Engineer: What is the target?

Analyst: It is a DUF6894 domain-containing protein from Chelatococcus, and our sequence may cover just one domain. The binder is a nanobody. Every structure here, and every gain, loss or tie, is a computed estimate rather than a measurement.

Engineer: The target sequence is: MRYYFHLSTGREIVLDDCGLERSDLDEVRIEVMQAIEELRDENPFANWDGWRFDVTDATGSRLFSVFLTTPLH

The starting nanobody is: QVQLQESGGGLVQAGGSLRLSCAASAAIFIFSTMGWYRQAPGKERAAAAAASRGGDTNAADSVKGRFTISRDNAKNTVYLQMNSLKPEDTAVYYCAAEREFPLPRTYWGQGTQVTVSS

Structure prediction before any mutation:
Amino acid sequence: MRYYFHLSTGREIVLDDCGLERSDLDEVRIEVMQAIEELRDENPFANWDGWRFDVTDATGSRLFSVFLTTPLH
Amino acid sequence: QVQLQESGGGLVQAGGSLRLSCAASAAIFIFSTMGWYRQAPGKERAAAAAASRGGDTNAADSVKGRFTISRDNAKNTVYLQMNSLKPEDTAVYYCAAEREFPLPRTYWGQGTQVTVSS
Repeated sequence: MRYYFHLSTGREIVLDDCGLERSDLDEVRIEVMQAIEELRDENPFANWDGWRFDVTDATGSRLFSVFLTTPLH
Repeated sequence: QVQLQESGGGLVQAGGSLRLSCAASAAIFIFSTMGWYRQAPGKERAAAAAASRGGDTNAADSVKGRFTISRDNAKNTVYLQMNSLKPEDTAVYYCAAEREFPLPRTYWGQGTQVTVSS
């Protein structure tokens, strides 16, 4: 199934118009959490308030959302 | 930690073949166009081939028909199959991940040497 990783920054939305094939949603959830961890490690003083991934299917239906400020452990 | 891990470089005679591999962390791979760059002695680093997240590929004119990039999304790995190698292909080859969002960033591997003898 192809998943789309849209990003909301609180002021604008960056659409993922390409997406990526993955086998199941649980895998996608884990990968999004890993990506958030890496982004926060790369930018330890950044303010992520209001930043959110919205993960959708090809029809645009929201499958889940995660704020970049989410607790990682 | 190493976020991109290249392998497969080495010494080969002209006309020979090599296959380069680059494994990436899942987080980098899922947001990035994956590609291979090369830097020959005394030259600037230049793009050799790229594979988009959607599966579209491209290659520099100097290597079209000889180099094929492929992307294995299940293994978070990109490959460069190099055929019909020429001495002018001698370079350090770098795996690159060009993350498009949330903030654009380019990740680089440490490089692998490819040497093509005449």

Numbering runs sequentially along each chain, not by an antibody scheme. What is the site like?

Analyst: It combines a helical stretch carrying target Glu31, Ala35, Glu38, Leu39 and Glu42 with strand residues such as Phe5, Leu7, Leu20 and Phe53, plus nearby loops. The binder's CDR1 lies against the helix and strands, while its CDR2 Arg53 pairs with target Asp16. CDR3 touches both leucines at target positions 7 and 39 and forms salt bridges to target Glu42.

Engineer: Take Phe101Tyr in CDR3: better binder, worse binder, or equivalent?

Analyst: A far better binder, by prediction. Phenylalanine rests against target Asp16. Tyrosine instead packs against target Leu7 and Val14 and hydrogen bonds to the backbone of target Phe5. Its hydroxyl probably anchors the ring in these greasier surroundings. This design becomes the current lead.

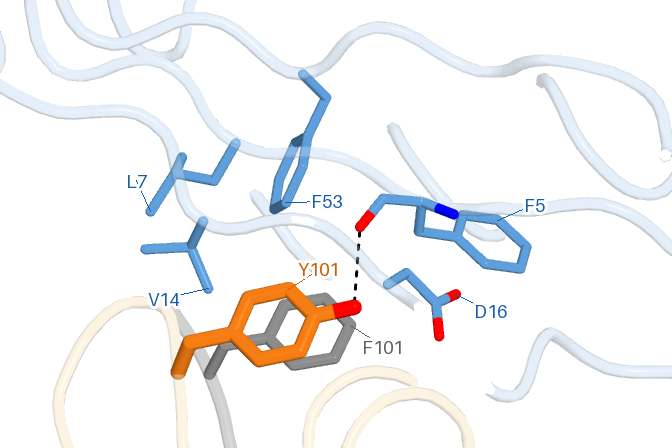
Phe101Tyr near target Phe5, Leu7, Val14 and Asp16, with the old side chain gray, the new one orange and target residues blue. Throughout, dashed lines are the polar contacts of just the one model drawn; a bond that most other predictions lack is treated as absent in the text.

Engineer: If Gly54Tyr, Leu103His and Arg105Ala were the only differences from the current lead, would binding stay the same?

Analyst: No, predicted binding falls sharply, with no reliable pose. In the lead, CDR2 Gly54 grazes target Cys18, while in CDR3, Leu103 packs against target Trp48 and Trp51 and Arg105 pairs with target Glu42. Added bulk, added polarity or the lost charge could each contribute.

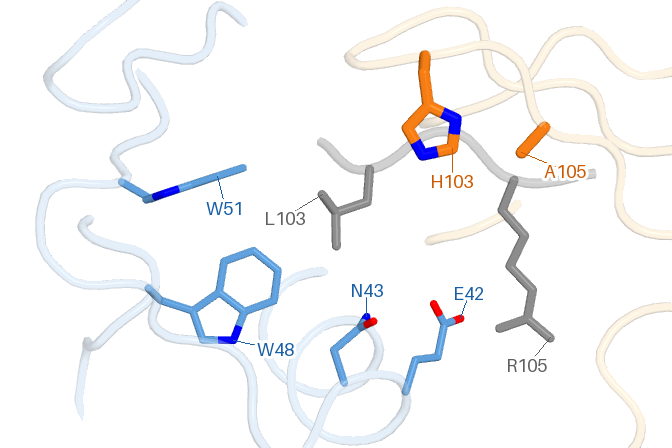
Leu103His and Arg105Ala overlaid on the earlier pose, near target Glu42, Trp48 and Trp51.

Engineer: If we introduce Ala27Val, Tyr101Ile and Tyr107Phe, should we expect improvement?

Analyst: No, expect a steep decline. Val27 in CDR1 adds target Leu39 to alanine's contacts, but Ile101 keeps only target Val14 and loses the backbone hydrogen bond. Phe107 in CDR3 cannot make tyrosine's hydrogen bond to target Glu42 and hardly reaches it. The missing hydroxyls are plausible causes, though no replacement is isolated.

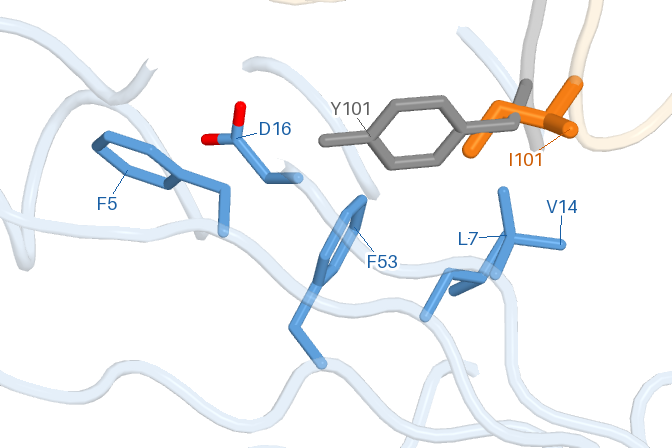
Tyr101Ile near target Phe5, Leu7 and Val14.

Engineer: How do Ala26Tyr, Arg99Val and Tyr101Lys rate together: better, worse or equivalent?

Analyst: Far worse in the prediction, and the complex cannot be placed with confidence. CDR1 Ala26, which only brushes target Glu31 and Gln34, becomes bulky. CDR3 gives up the arginine that pairs with target Glu42, along with the Tyr101 ring and hydroxyl. The blame cannot be divided.

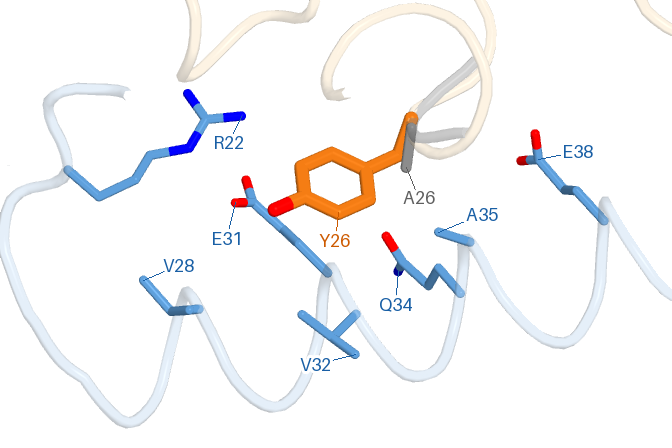
Ala26Tyr overlaid on the earlier pose, near target Glu31, Gln34, Ala35 and Glu38.

Engineer: With Ala26Tyr as the only difference, would binding be unchanged?

Analyst: No, it is predicted to drop greatly. Tyrosine packs more fully against target Glu31 and Gln34, and its backbone hydrogen bonds to target Glu38. However, binder Ile30 loses target Phe5, binder Pro102 loses target Phe53, and framework Asn76 loses its hydrogen bond to target Arg22. The large ring seems to shift the rest of the binder.

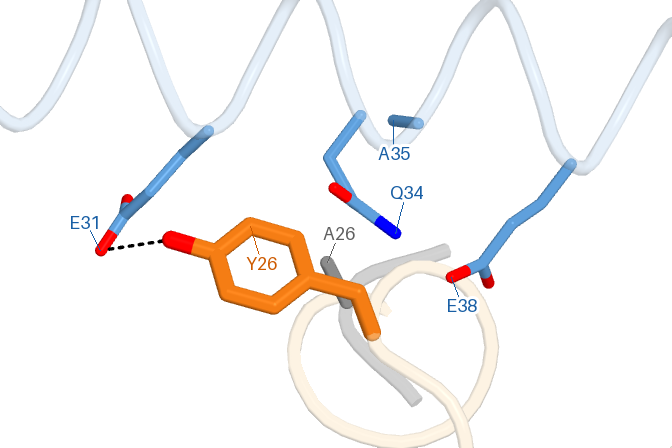
Ala26Tyr beside target Glu31, Gln34, Ala35 and Glu38.

Engineer: Should we expect Leu103Val to improve the binder?

Analyst: Yes, an improvement is expected. The shorter side chain keeps target Trp48 but lets go of Trp51, while binder Asn76 gains a hydrogen bond to target Glu31. The binder may settle differently, since the local contacts alone do not explain the gain. Val103 joins Tyr101 in the current lead.

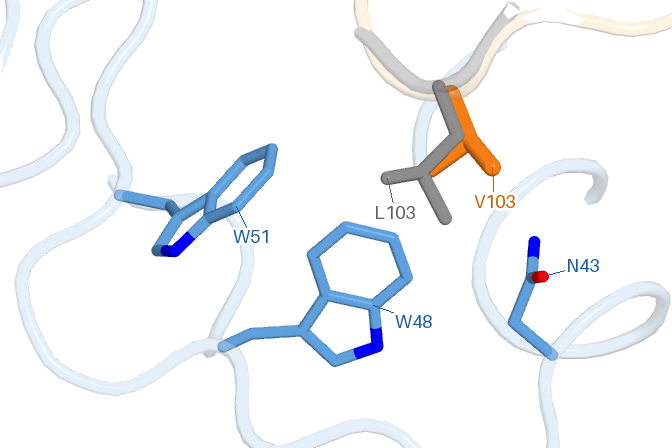
Leu103Val near target Asn43, Trp48 and Trp51.

Engineer: Is Pro102Ile in CDR3 better, worse or equivalent?

Analyst: Much worse, as modelled. Isoleucine keeps proline's contacts with target Leu39 and Phe53 and adds Leu7. Yet the hydrogen bonds from the binder's Ala27 backbone to target Glu38 and from binder Asn76 to target Glu31 disappear. Proline's compact, rigid ring may hold the loop in a shape that suits the whole interface.

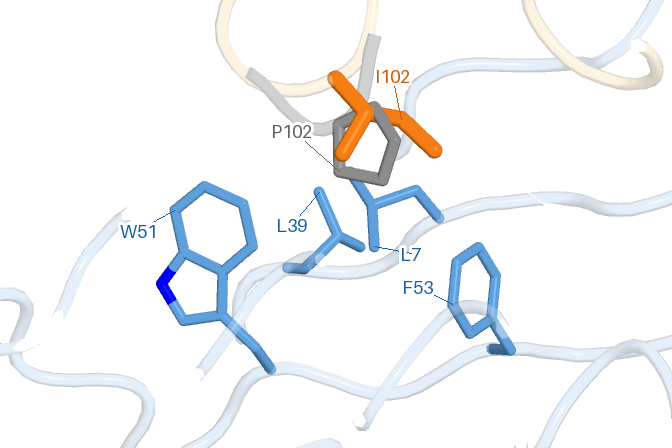
Pro102Ile among target Leu7, Leu39, Trp51 and Phe53.

Engineer: If only Gly54Asp differed, would binding remain the same?

Analyst: Yes, predicted binding stays about level. Aspartate packs against target Cys18, which glycine only skims, but forms no salt bridge or hydrogen bond with the target. That extra touch appears to matter little, and the lead keeps Gly54.

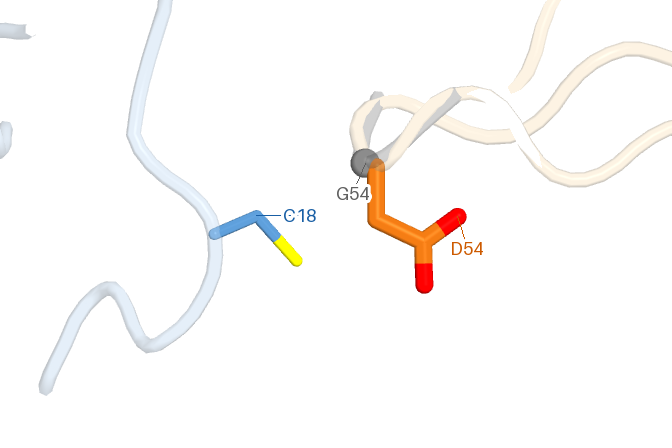
Gly54Asp beside target Cys18.

Engineer: Would Ala27Met, Arg99Tyr and Pro102Met together bring an improvement?

Analyst: No, expect a large decline, with no dependable pose. Ala27 sits against target Ala35 and Glu38, where methionine may not fit. The design also removes the charge facing target Glu42 and the proline against target Leu39 and Phe53. Any of these could be responsible.

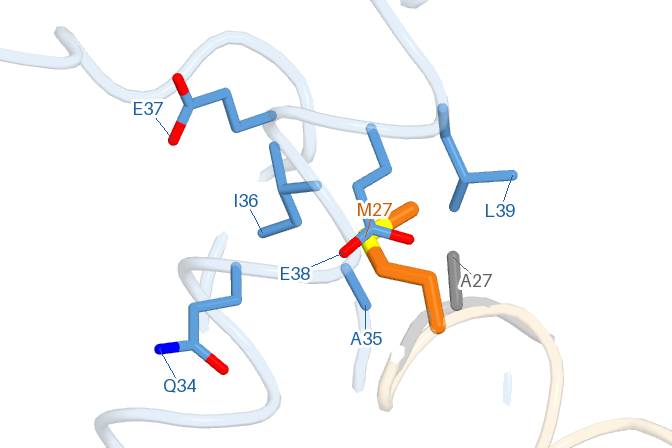
Ala27Met overlaid on the earlier pose, near target Ala35, Glu38 and Leu39.

Engineer: Evaluate Asn58Thr in CDR2: better, worse or equivalent?

Analyst: Roughly equivalent, by prediction. Neither side chain makes lasting contact with the target. The salt bridge from binder Arg105 to target Glu42 drops out without evident cost, hinting that it is dispensable. The current lead is unchanged.

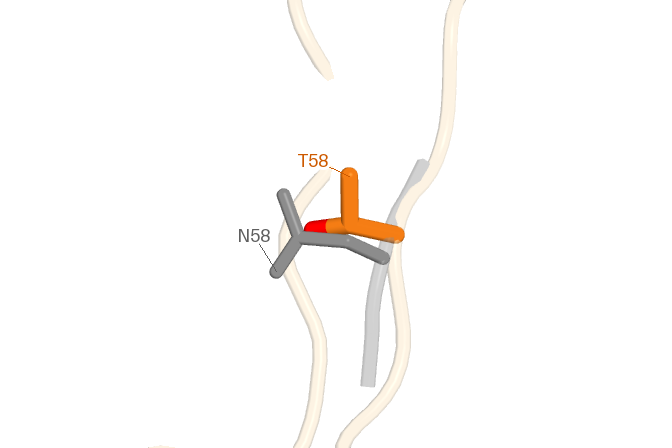
Asn58Thr, with no target residue close enough to be drawn.

Engineer: With Ile30Leu, Asn58Thr and Val103Leu together, would binding stay the same?

Analyst: No, it is predicted to increase. Leu30 in CDR1 keeps isoleucine's contacts with target Phe5 and Glu31 and adds Val32. Leu103 reaches target Asn43 and Trp51 as well as Trp48, while Thr58 stays clear. Binder Ala26 also gains packing against target Gln34 and Ala35 and a backbone hydrogen bond to Glu38.

Leu30 is a tempting explanation, since Thr58 alone is neutral and Leu103 undoes an earlier gain, but it is not isolated. All three enter the current lead.

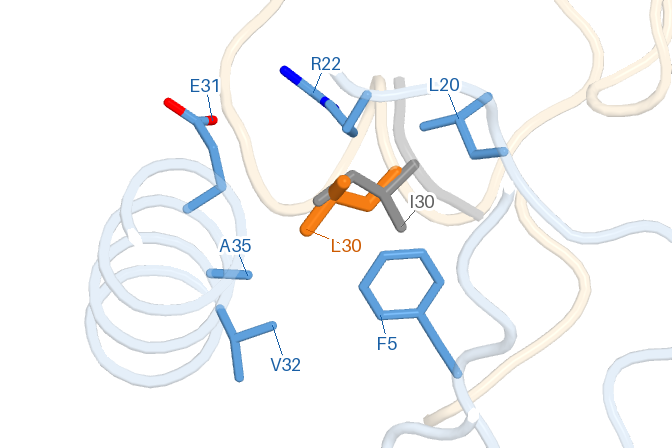
Ile30Leu near target Phe5, Glu31, Val32 and Ala35.

Engineer: If we introduce Ala27Thr, Ile28Asn and Tyr101Phe, should the binder improve?

Analyst: No, expect a major decline. Thr27 adds hydrogen bonds to target Glu38 and the Ala35 backbone, while CDR1 position 28 scarcely meets the target either way. Phe101 still packs against target Leu7 and Val14 but lacks the bond to the Phe5 backbone, and binder Pro102 loses target Phe53. This fits the earlier value of the tyrosine hydroxyl, although the other replacements may contribute.

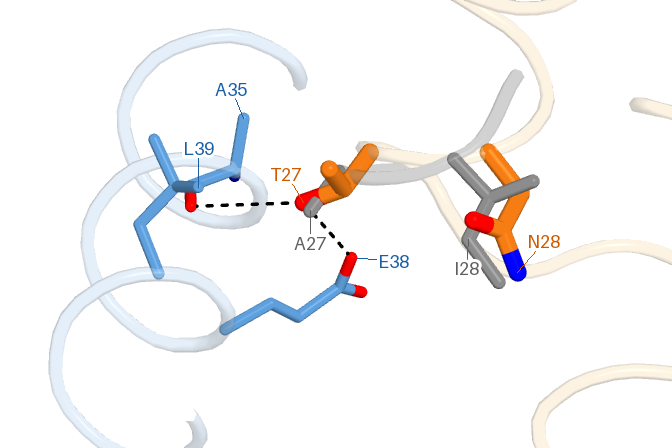
Ala27Thr and Ile28Asn near target Ala35, Glu38 and Leu39.

Engineer: Does Tyr107Lys make a better, worse or equivalent binder?

Analyst: A far worse one, as computed. Lysine forms a salt bridge with target Glu42, replacing tyrosine's hydrogen bond and packing there. Binder Ala26 and Ala27 also lose some helix contacts. With two binder arginines already at that glutamate, another charge may be worth less than a ring lying against it.

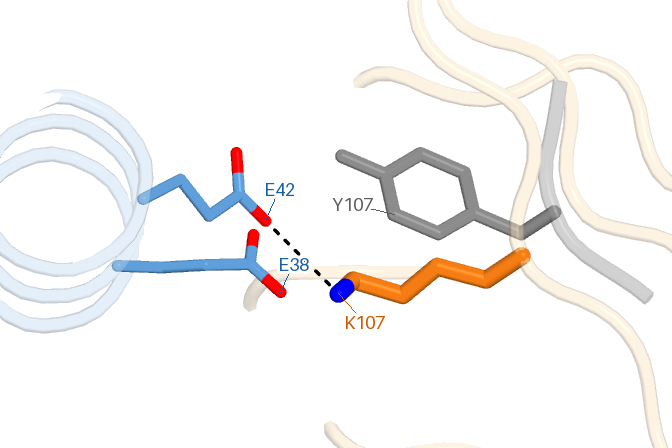
Tyr107Lys near target Glu38 and Glu42.

Engineer: If Leu30His were the sole change, would binding hold steady?

Analyst: No, the prediction is a large decrease. Histidine touches target Leu20 instead of leucine's partners, target Phe5, Glu31 and Val32. Binder Ala26 also loses target Gln34, Ala35 and its bond to Glu38. A flat, polar ring apparently fits this largely hydrophobic spot poorly and unsettles CDR1.

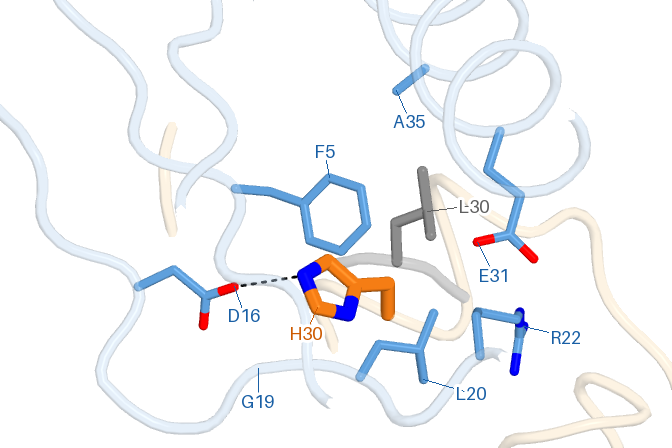
Leu30His near target Phe5, Leu20, Glu31 and Ala35.

Engineer: Should we expect a gain from Ala26Thr, Phe29Tyr and Tyr101Gln?

Analyst: No, expect a decline. Thr26 adds a hydrogen bond to target Gln34 but loses Ala35, and Tyr29 in CDR1 rests on target Leu20 just as phenylalanine does. Gln101 keeps target Leu7 and Val14 without the backbone hydrogen bond. That loss is a likely contributor, but contacts also come and go elsewhere, so the cause is uncertain.

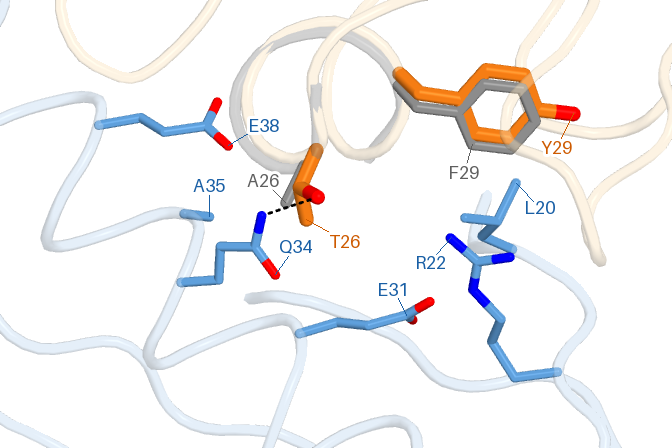
Ala26Thr and Phe29Tyr near target Leu20, Glu31, Gln34 and Glu38.

Engineer: How does Leu103Met compare: better, worse or equivalent?

Analyst: About equivalent in the prediction. Methionine retains target Asn43 and Trp48 and gives up Trp51. As with valine, losing that tryptophan carries no apparent penalty, suggesting that several hydrophobic shapes suit this position. The lead keeps leucine.

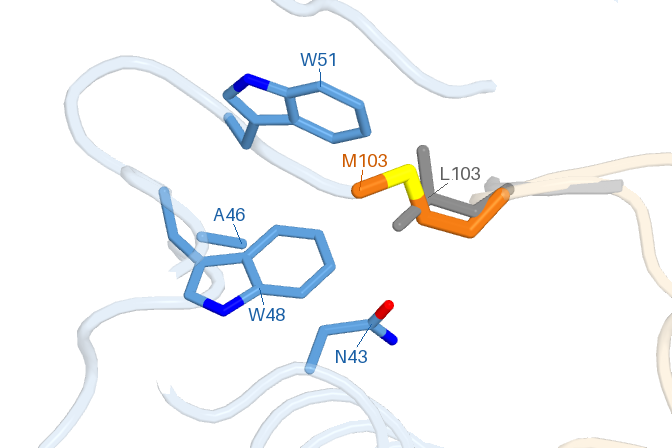
Leu103Met near target Asn43, Trp48 and Trp51.

Engineer: With Arg99Asn alone, would binding remain the same?

Analyst: No, predicted binding drops steeply, and no trustworthy pose emerges. Asparagine is shorter and neutral, so it cannot reproduce arginine's salt bridge to target Glu42. Unlike the earlier combinations, this design isolates position 99 and suggests that its reach and charge matter.

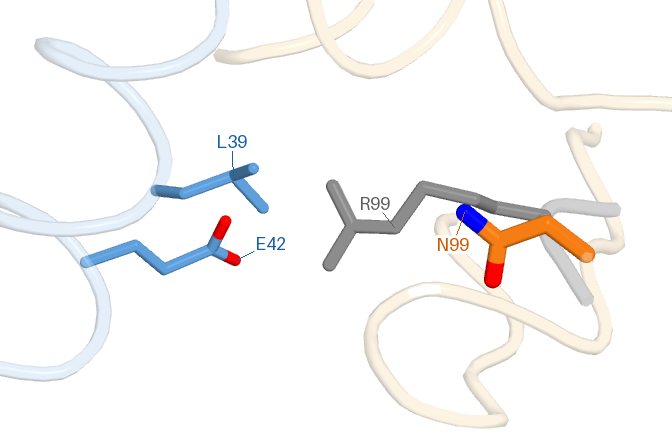
Arg99Asn near target Leu39 and Glu42.

Engineer: If we introduce Leu30Tyr, should we expect improvement?

Analyst: No, expect a severe decline, with the pose left uncertain. Tyrosine is probably too large and rigid for the space leucine occupies among target Phe5, Glu31 and Val32. Together with histidine, it points to a preference for branched aliphatic side chains here.

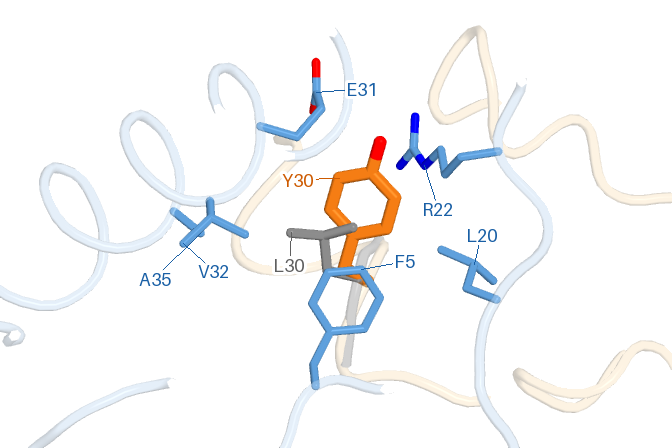
Leu30Tyr overlaid on the earlier pose, near target Phe5, Glu31 and Val32.

Engineer: Evaluate Pro102Gln: better, worse or equivalent?

Analyst: Far worse, by prediction, and without a credible pose. Proline nestles against target Leu39, Trp51 and Phe53, an unwelcoming place for a polar amide. Since hydrophobic isoleucine also fares badly, proline's shape and backbone restraint probably count as well.

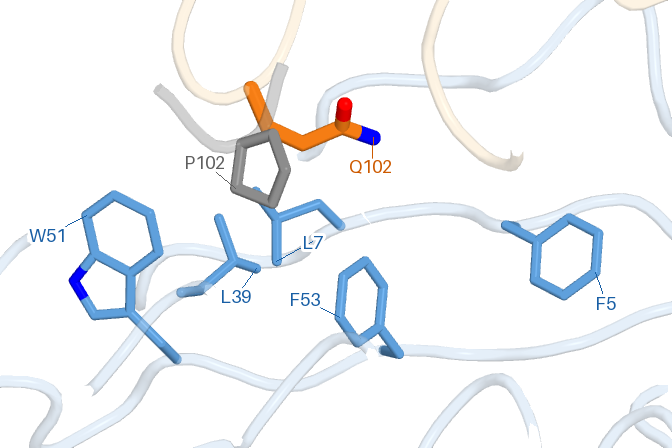
Pro102Gln near target Leu39, Trp51 and Phe53.

Engineer: Which design is best overall?

Analyst: The one carrying Ile30Leu, Asn58Thr and Phe101Tyr, with position 103 back at its original leucine. It is predicted to bind far better than the start, with a confidently modelled interface.

Its sequence is: QVQLQESGGGLVQAGGSLRLSCAASAAIFLFSTMGWYRQAPGKERAAAAAASRGGDTTAADSVKGRFTISRDNAKNTVYLQMNSLKPEDTAVYYCAAEREYPLPRTYWGQGTQVTVSS

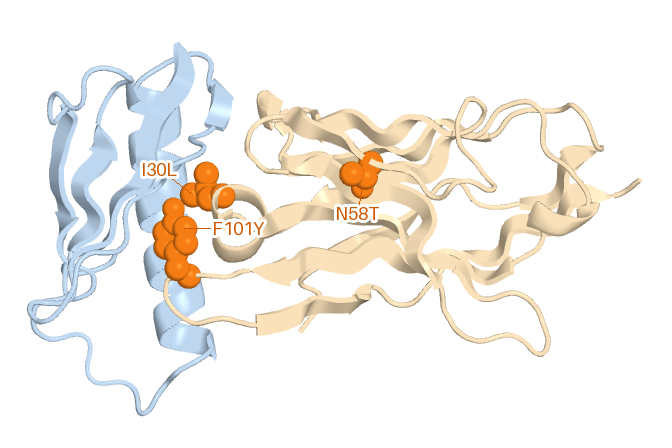
The final complex, with the target pale blue, the binder pale orange and side chains that differ from the start as orange spheres.

Engineer: What does this target want from a binder?

Analyst: In CDR3, the predictions favor Tyr101, which combines packing on target Leu7 and Val14 with a hydrogen bond to the Phe5 backbone, followed by Pro102 against the hydrophobic cluster. Target Glu42 is best met by the charge of Arg99 and the ring and hydroxyl of Tyr107, with Arg105 apparently less critical. Binder position 103 accepts leucine, valine or methionine beside target Trp48.

In CDR1, they favor a branched aliphatic residue at 30 and small alanines at 26 and 27 along the helix, though 27 is only varied in combinations. Binder Phe31, Arg53 and framework Ser25, Asn73 and Asn76 add contacts but are never varied, while Asp54 and Thr58 make little difference.

The predictions argue against rings at binder position 30, bulk at 26, and replacing Arg99, Tyr101, Pro102 or Tyr107. They also warn against judging a replacement by its own new contacts, which can come at the expense of others across the interface.